Designing a nanobody against an Oscillibacter HPr family protein

The surface this nanobody covers is mostly helical. Two helices of the target, an HPr family phosphocarrier protein from Oscillibacter, join with neighbouring loops to present small and hydrophobic residues alongside a few charged side chains.

Target sequence: MNRTAVVQISEDQLDRVATGFIKAASGFSSQITITRDGHCINAKSLLGFLSLMRNHGEVELSAEGSDAGEALEALTALLENA

Starting nanobody: QVQLVETGGGLVQPGGSLRLSCTASGFTIEDYWMNWVRQAPGKGLEWLSRILVLVNYIKYADSVKGRFTISRDNAKNTLYLQMNSLQPDDTAVYFCARAAPYNGGDIDGLDSWGQGTQVTVSS

Modelled complex:
């Protein structure tokens, strides 16, 4: 199950948004990945998030598990409201 | 210092309603998975509901779905549980609890608990 989100996180907010995102993602049982430009990271990894999300633009969130739909809805909302 | 304080418990007749409050200090509830859990006399812990406050994502245990409503007031840093249609089986100590950072999924991952508030449903 996949969903696209547009990322516009200013550099001075990136650490705060990353921390909030990882806290939220950790509450879902699904396996969640973020893909951009052929690079794929674990959505529950703080270092992975920071490495991928420094640039603006689109990313793809993918989730597999019993709560995948709920996870994608919540996590895309977090990214788009950042 | 992280602290959670539950209030609003008491004695109520079957079919009645109560609203529990949980006021948090030392952290902002908006940043965390927040939970309600209960323990009936002689029984283990039963998870009831959780909210990811920042995006208002809410989940309920099947046993309370439709009767209990979790909500919050971010300005007061307070979590609520509205309990309707209460029955004797709902008699328990009710706790609010915060999930540990980076571990929001399980009862074992709840790192901060209130003292609990007693709810007794009896005629």
């Amino acid at each position: 199950m996949n969903r696209t989100a547009v990322v516009q996180i200013s550099e001075d907010q990136l650490d705060r948004v990353a921390t909030g995102f990882i806290k939220a993602a950790s509450g879902f049982s699904s396996q969640i990945t973020i893909t951009r430009d052929g690079h794929c990271i674990n959505a529950k990894s703080l270092l992975g998030f920071l490495s991928l999300m420094r640039n603006h633009g689109e990313v793809e969130l993918s989730a597999e598990g019993s709560d995948a739909g709920e996870a994608l809805e919540a996590l895309t909302a977090l990214l788009e409201n950042a | 210092q992280v602290q959670l304080v539950e209030t609003g418990g008491g004695l109520v007749q079957p079919g009645g309603s109560l609203r529990l409050s949980c006021t948090a200090s030392g952290f902002t509830i908006e940043d965390y998975w927040m939970n309600w859990v209960r323990q009936a006399p002689g029984k283990g812990l039963e998870w009831l509901s959780r909210i990811l406050v920042l995006v208002n994502y809410i989940k309920y245990a099947d046993s309370v779905k439709g009767r209990f409503t979790i909500s919050r007031d971010n300005a007061k840093n307070t979590l609520y549980l509205q309990m309707n249609s209460l029955q004797p089986d709902d008699t328990a100590v009710y706790f609010c609890a915060r999930a540990a950072p980076y571990n929001g999924g399980d009862i074992d991952g709840l790192d901060s608990w209130g003292q609990g508030t007693q709810v007794t449903v009896s005629s």

Every structure and every change in binding described here is a computed prediction, and none is a measurement. At the start, the binder's CDR1 loop lies over target Lys23, Ala24, Gly27 and Phe28, CDR2 extends to target Glu70, Ala74 and Leu78, and CDR3 meets target Ile22, Lys23 and Ser26. All mutations are in the binder. Each mutant is made from the best design so far, called the baseline, and is compared with it.

1. The first mutant changes tryptophan 33 to serine in CDR1 and glycine 104 to leucine in CDR3. Trp33 hydrogen bonds to the target backbone at Lys23 and Ala24 and rests on Gly27 and Phe28, while Gly104 grazes target Ser26 and Gly27. The mutant ranks lower than the baseline. It has no reliable placement on the target, plausibly because serine cannot cover the surface that the broad indole ring does, although the leucine may contribute.

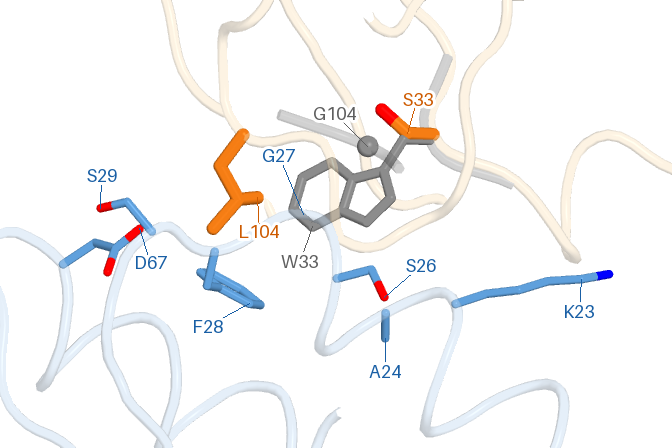
Tryptophan 33 to serine and glycine 104 to leucine, laid onto the baseline pose near target Lys23, Gly27 and Phe28, with old side chains gray, new ones orange and target residues blue. Here and below, any dashes link polar atoms that lie close in one sampled model; the text goes by what most predictions agree on, which may be fewer bonds.

2. Next come tyrosine 32 to tryptophan, arginine 50 to serine and tyrosine 102 to threonine, one in each CDR. Tyr32 lies against target Lys23, Arg50 hydrogen bonds to the backbone of target Gly27, and Tyr102 contacts target Ile22 while its backbone bonds to target Ser26. Predicted affinity decreases. No dependable complex emerges, and with all three loops altered the cause cannot be assigned.

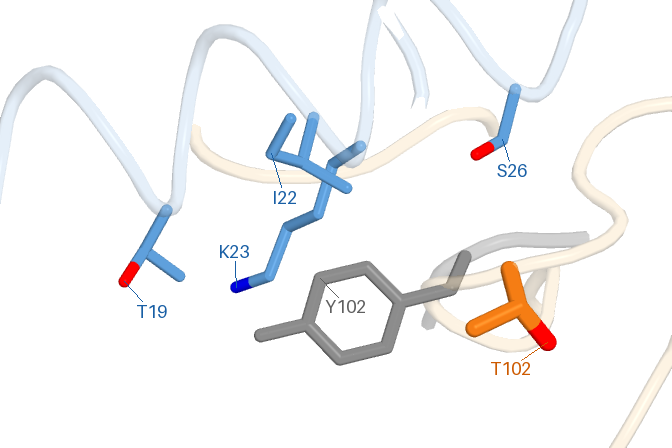
Tyrosine 102 to threonine, beside target Ile22, Lys23 and Ser26.

3. This mutant combines tyrosine 32 to tryptophan, leucine 54 to tyrosine in CDR2 and asparagine 103 to glycine in CDR3. The old residues touch target Lys23, Leu78 and, faintly, Ser26, respectively. The modelled interface improves greatly, and all three mutations enter the baseline. Tyr54 keeps target Leu78, adds Gly20 and Ala24, and hydrogen bonds to the Gly20 backbone. Trp32 stays on target Lys23, which gains a hydrogen bond from the backbone of binder Asp31, while Gly103 makes no lasting contact. A helical glycine leaves backbone exposed, which probably suits a flat ring with a hydroxyl, but the credit belongs to the set.

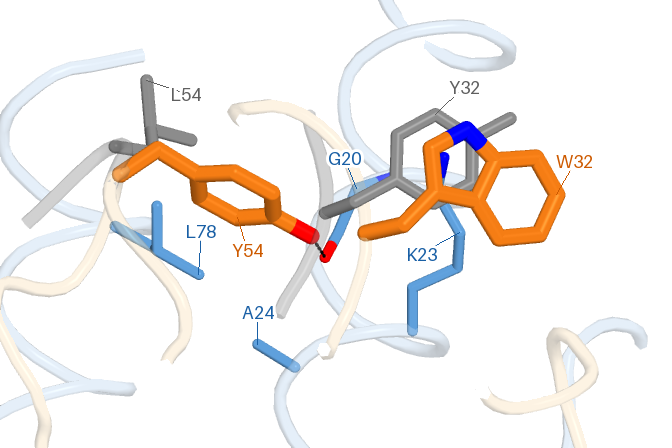
Leucine 54 to tyrosine and tyrosine 32 to tryptophan, with target Gly20, Lys23, Ala24 and Leu78.

4. In CDR3, proline 101 to serine is paired with glycine 104 to asparagine. Pro101 brushes target Lys23 and Ser26, and Gly104 brushes target Ser26 and Gly27. The pair scores far below the baseline. Ser101 just reaches target Ser26 and Asn104 just reaches target Ser29, so contacts do not explain a loss this large. Altered loop shape is one possibility.

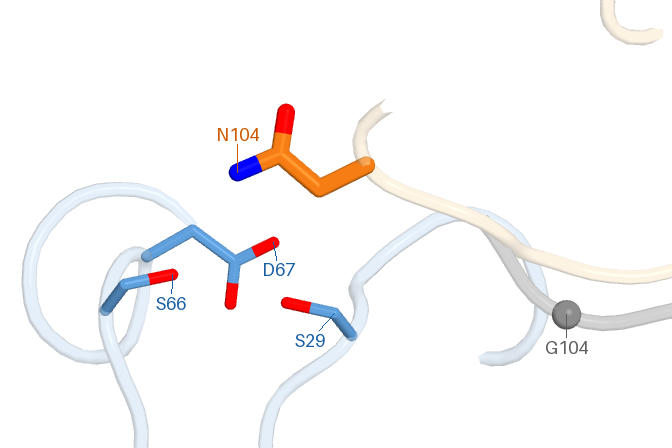
Glycine 104 to asparagine near target Ser29, Ser66 and Asp67, with the baseline binder laid onto the new pose.

5. The mutations here are tyrosine 57 to histidine and lysine 59 to aspartate in CDR2, plus glycine 104 to valine. Tyr57 sits against target Phe28 and Glu70 and hydrogen bonds to the latter; Lys59 has no regular partner, and Gly104 only skims the target. Predicted affinity decreases sharply. The binding geometry becomes uncertain. Histidine may cover Phe28 less well, and aspartate may be unwelcome on a loop facing the acidic Glu70.

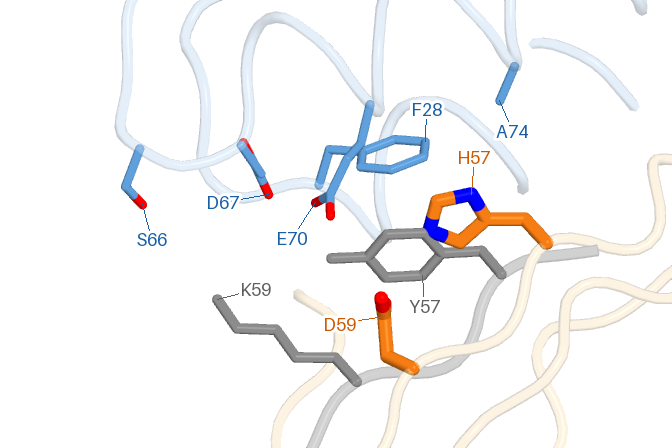
Tyrosine 57 to histidine and lysine 59 to aspartate, with target Phe28, Asp67 and Glu70.

6. Leucine 52 to isoleucine, in CDR2, joins tyrosine 54 to aspartate and tyrosine 102 to tryptophan. Leu52 contacts target Ala24, Tyr54 spans target Gly20, Ala24 and Leu78, and Tyr102 contacts target Ile22. This mutant ranks far lower. It cannot be positioned with confidence, and a likely contributor is the short, charged aspartate, which is poorly matched to a largely nonpolar patch.

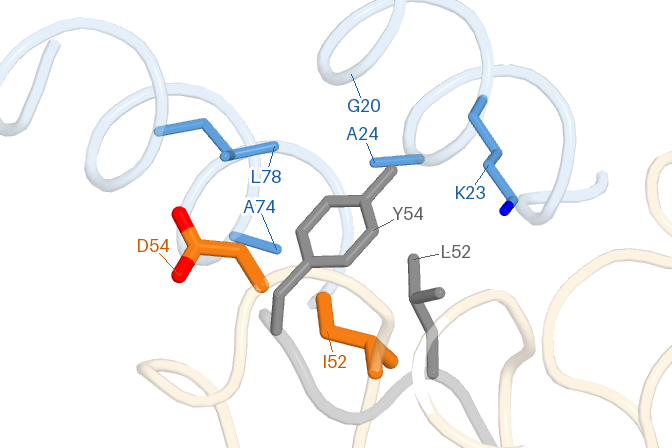
Tyrosine 54 to aspartate and leucine 52 to isoleucine, with target Gly20, Ala24 and Leu78.

7. Two CDR2 residues change: tyrosine 54 to threonine and tyrosine 57 to phenylalanine. Besides their packing, Tyr54 hydrogen bonds to target Gly20 and Tyr57 to target Glu70. The combination is expected to hurt binding severely. No clear bound arrangement is found. Threonine is probably too short to span the tyrosine's site, and phenylalanine lacks the hydroxyl, but these effects cannot be separated.

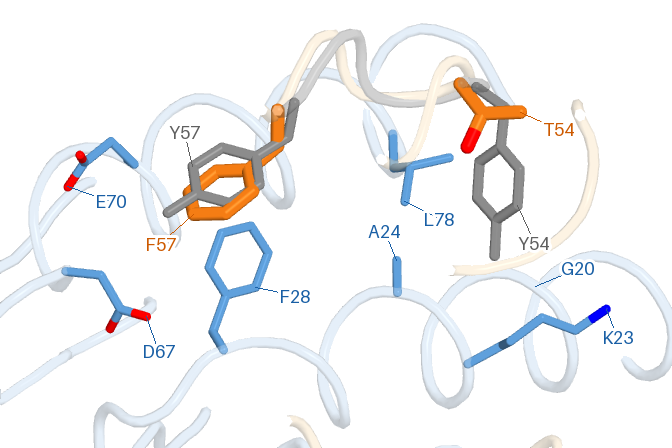
Tyrosine 57 to phenylalanine and tyrosine 54 to threonine, with target Gly20, Phe28, Glu70 and Leu78.

8. Within CDR3, the mutations are alanine 100 to glycine and proline 101 to valine. Ala100 has no consistent target contact, and Pro101 lightly meets target Lys23 and Ser26. Predicted affinity increases, and both mutations pass into the baseline. Val101 now nestles against target Lys23, while Gly100 remains without a partner. Valine may suit the hydrocarbon stretch of the lysine, or a freer backbone may let the loop settle.

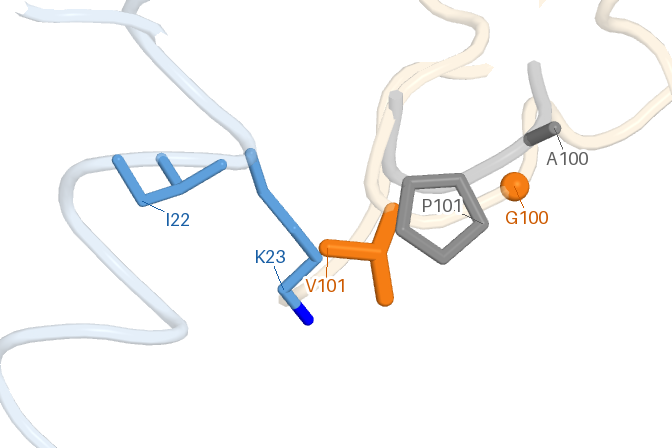
Proline 101 to valine and alanine 100 to glycine, beside target Ile22 and Lys23.

9. Further along CDR3 come tyrosine 102 to methionine and glycine 105 to alanine. Tyr102 leans on target Ile22, and Gly105 shares a backbone-to-backbone hydrogen bond with target Ser26. The mutant scores about level with the baseline and is not carried forward. Met102 keeps the Ile22 contact, and Ala105 keeps the bond while adding target Ser29. This suggests that position 102 can do without an aromatic ring.

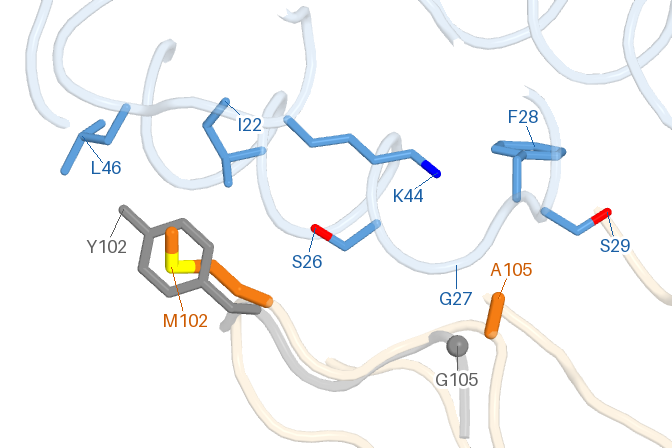
Tyrosine 102 to methionine and glycine 105 to alanine, with target Ile22, Ser26 and Ser29.

10. Tyrosine 102 to leucine and glycine 104 to phenylalanine replace the residue on target Ile22 and the one grazing target Ser26 and Gly27. The modelled interface deteriorates. Leu102 only skims target Ile22 and Lys44. Phe104 presses against target Ser26 and Lys44, but binder Gly105 loses its hydrogen bond. The bulky ring may displace the loop, so that added contact comes at a cost.

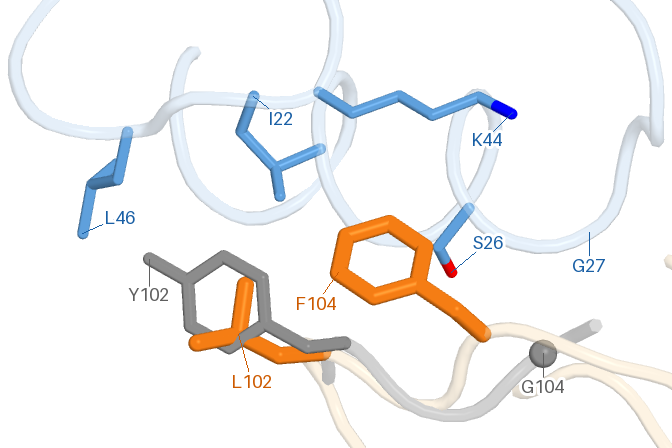
Tyrosine 102 to leucine and glycine 104 to phenylalanine, with target Ile22, Ser26 and Lys44.

11. This mutant carries tyrosine 54 to leucine, tyrosine 57 to leucine and, in CDR3, alanine 99 to glycine. Tyr54 bridges target Gly20 and Leu78, Tyr57 covers target Phe28 and Glu70, and Ala99 makes no regular contact. It scores far below the baseline. Its position on the target is unresolved, which suggests that hydrophobic character alone cannot replace the reach and flat faces of the tyrosines.

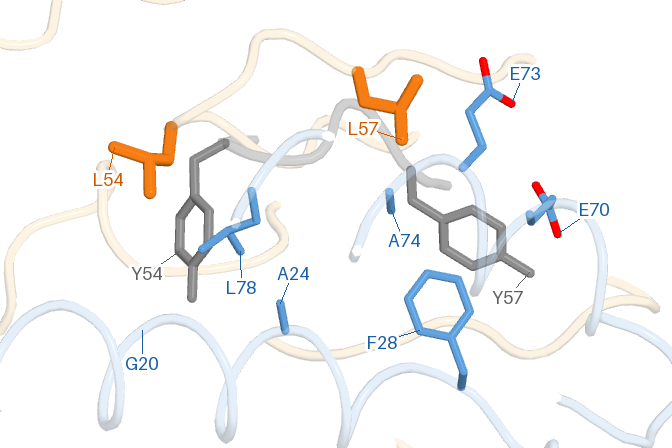
Tyrosine 54 to leucine and tyrosine 57 to leucine, with target Gly20, Phe28, Glu70 and Leu78.

12. Tryptophan 32 to serine accompanies tyrosine 54 to asparagine. Trp32 lies along target Lys23, and Tyr54 engages target Gly20 and Leu78. There is a large decrease in predicted affinity. Ser32 scarcely reaches Lys23, Asn54 scarcely reaches Leu78, and the bond between binder Gly105 and target Ser26 disappears. Small polar side chains apparently leave both sites underfilled.

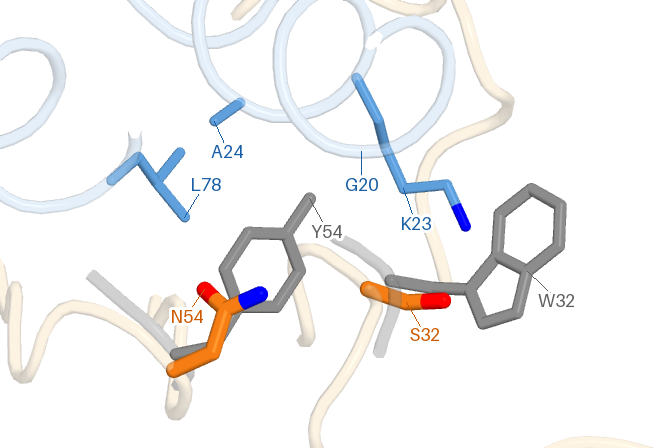
Tyrosine 54 to asparagine and tryptophan 32 to serine, with target Gly20, Lys23 and Leu78.

13. The next pair is tyrosine 54 to isoleucine and valine 101 to arginine. Tyr54 contacts target Gly20 and Leu78, and Val101 contacts target Lys23. The modelled interface deteriorates markedly. Arg101 still lies against Lys23 and bonds through its backbone to target Ser26, but binder Gly105 loses its own bond there. Ile54 gives up Gly20 and hardly meets Leu78. That loss probably matters, though placing arginine beside a lysine may also cost something.

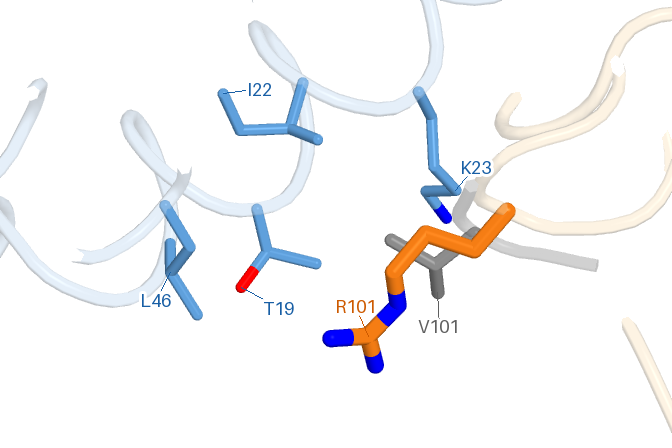
Valine 101 to arginine, with target Thr19, Ile22, Lys23 and Leu46.

14. Valine 55 to isoleucine, in CDR2, comes with glycine 104 to phenylalanine. Val55 sits on target Ala74 and Leu78, and Gly104 brushes target Ser26 and Gly27. The mutant ranks lower. Ile55 adds target Ala24 and Phe28, and binder Tyr57 gains a hydrogen bond to target Glu70, but Phe104 only grazes target Ser26 and Lys44. Binder Gly105 loses its bond, as in mutant 10, which points toward the phenylalanine without isolating it.

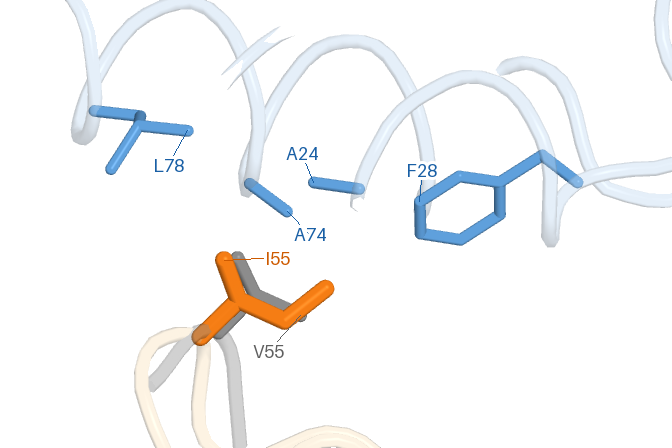
Valine 55 to isoleucine, among target Ala24, Phe28, Ala74 and Leu78.

15. Here the changes are tryptophan 32 to aspartate, tryptophan 33 to isoleucine and glycine 105 to alanine. Both tryptophans engage target Lys23, Trp33 also covers target Ala24, Gly27 and Phe28, and Gly105 bonds to target Ser26. Together they are expected to hurt binding greatly. No trustworthy complex results. Since Ala105 is tolerated in mutant 9, losing the CDR1 rings is the likelier cause, even though aspartate could in principle pair with the lysine.

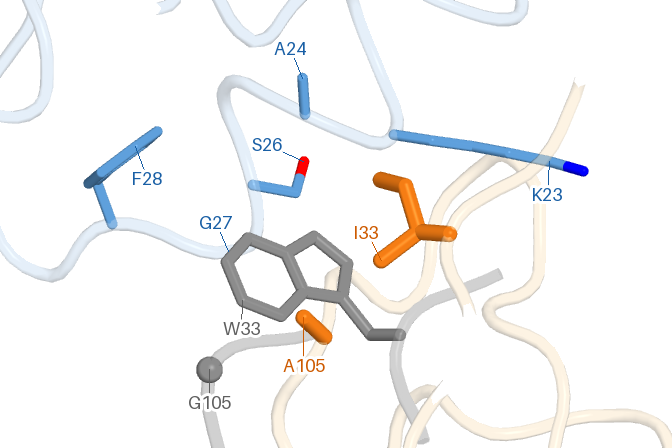
Tryptophan 33 to isoleucine and glycine 105 to alanine, with target Lys23, Ser26, Gly27 and Phe28.

16. Tyrosine 54 to tryptophan, tyrosine 57 to tryptophan and tyrosine 102 to arginine are made together. On the target, the first tyrosine touches Gly20 and Leu78, the second Phe28 and Glu70, and the third Ile22. Predicted affinity decreases steeply. Trp54 extends to target Arg16 and Val17 but lacks the Gly20 hydrogen bond, Trp57 adds target Ala74, and Arg102 trades Ile22 for a bond to the target backbone at Lys44. Binder Asp31 gains a salt bridge with target Arg16, while binder Val55 loses Ala74 and binder Gly105 loses its bond. The larger residues may shift the binder out of a closer fit.

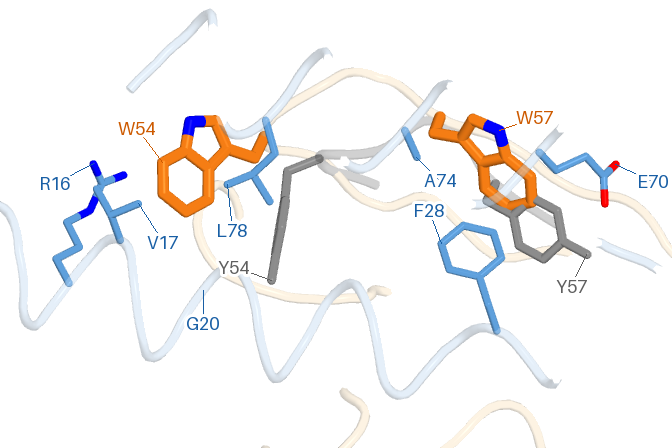
Tyrosine 54 to tryptophan and tyrosine 57 to tryptophan, with target Arg16, Gly20, Phe28 and Ala74.

17. This mutant has tryptophan 32 to tyrosine, tyrosine 54 to isoleucine and tyrosine 57 to leucine. Trp32 meets target Lys23, Tyr54 target Gly20 and Leu78, and Tyr57 target Phe28 and Glu70. It ranks far lower than the baseline, with no settled binding mode. Tyr32 already contacts Lys23 in the starting design, so suspicion falls mainly on the aliphatic CDR2 pair, echoing mutant 11.

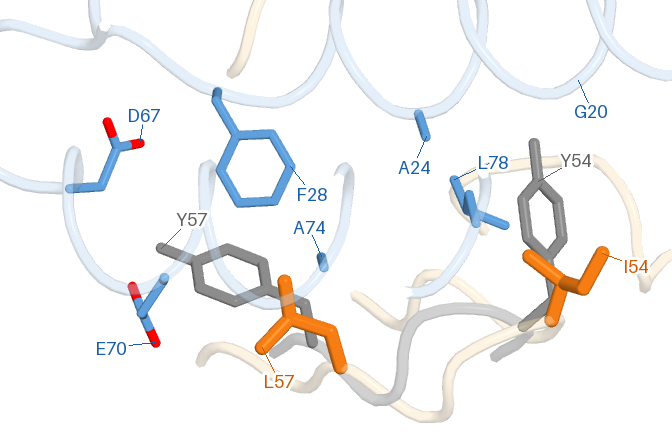
Tyrosine 54 to isoleucine and tyrosine 57 to leucine, with target Gly20, Phe28, Glu70 and Leu78.

18. Tryptophan 33 to tyrosine is combined with tyrosine 57 to phenylalanine. Trp33 bonds to the target backbone at Lys23 and covers Ala24, Gly27 and Phe28, while Tyr57 rests on target Phe28 and Glu70. The mutant scores far below the baseline. It cannot be placed reliably even though both positions stay aromatic, so the indole's shape and hydrogen bond, the Tyr57 hydroxyl, or both seem to matter.

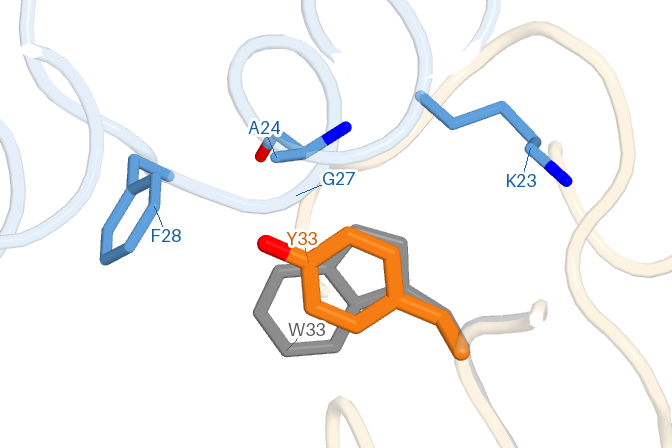
Tryptophan 33 to tyrosine, laid onto the baseline pose near target Lys23, Ala24, Gly27 and Phe28.

The best design overall is mutant 8. It carries tyrosine 32 to tryptophan, leucine 54 to tyrosine, alanine 100 to glycine, proline 101 to valine and asparagine 103 to glycine. It ranks far higher than the start, and its interface is predicted with moderate confidence.

Final sequence: QVQLVETGGGLVQPGGSLRLSCTASGFTIEDWWMNWVRQAPGKGLEWLSRILVYVNYIKYADSVKGRFTISRDNAKNTLYLQMNSLQPDDTAVYFCARAGVYGGGDIDGLDSWGQGTQVTVSS

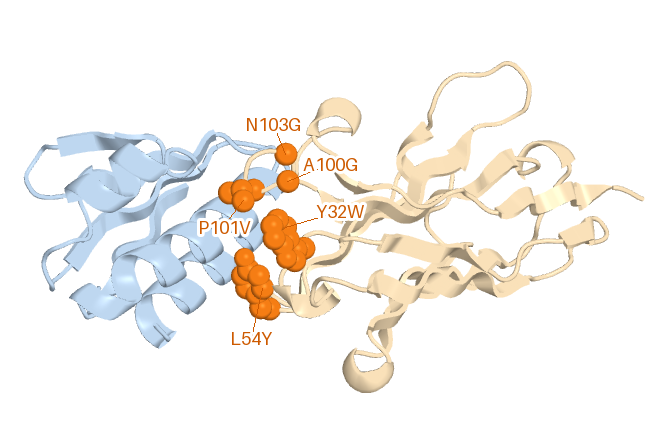
The whole final complex, with the target pale blue, the binder pale orange and side chains that differ from the start as orange spheres.

For this target, the predictions favor aromatic rings laid over small helical residues, with hydrogen bonds to the exposed backbone. Binder Trp33 does this around target Lys23, Ala24 and Gly27, and binder Tyr54 does it at target Gly20 while reaching Leu78. Binder Tyr57 covers target Phe28 and Glu70. Every mutant replacing one of these three ranks lower, even with another aromatic residue, though none is replaced alone.

Around them, the predictions favor nonpolar packing: Trp32 and Val101 against target Lys23, Leu52 on target Ala24, Val55 on target Ala74 and Leu78, and tyrosine or methionine at 102 against target Ile22. In CDR3 they favor glycine at 104 and a small residue at 105 that keeps the backbone bond to target Ser26. They argue against shrinking the CDR1 rings, replacing the CDR2 tyrosines with smaller or bulkier residues, and adding a side chain at 104, even when the change brings new contacts.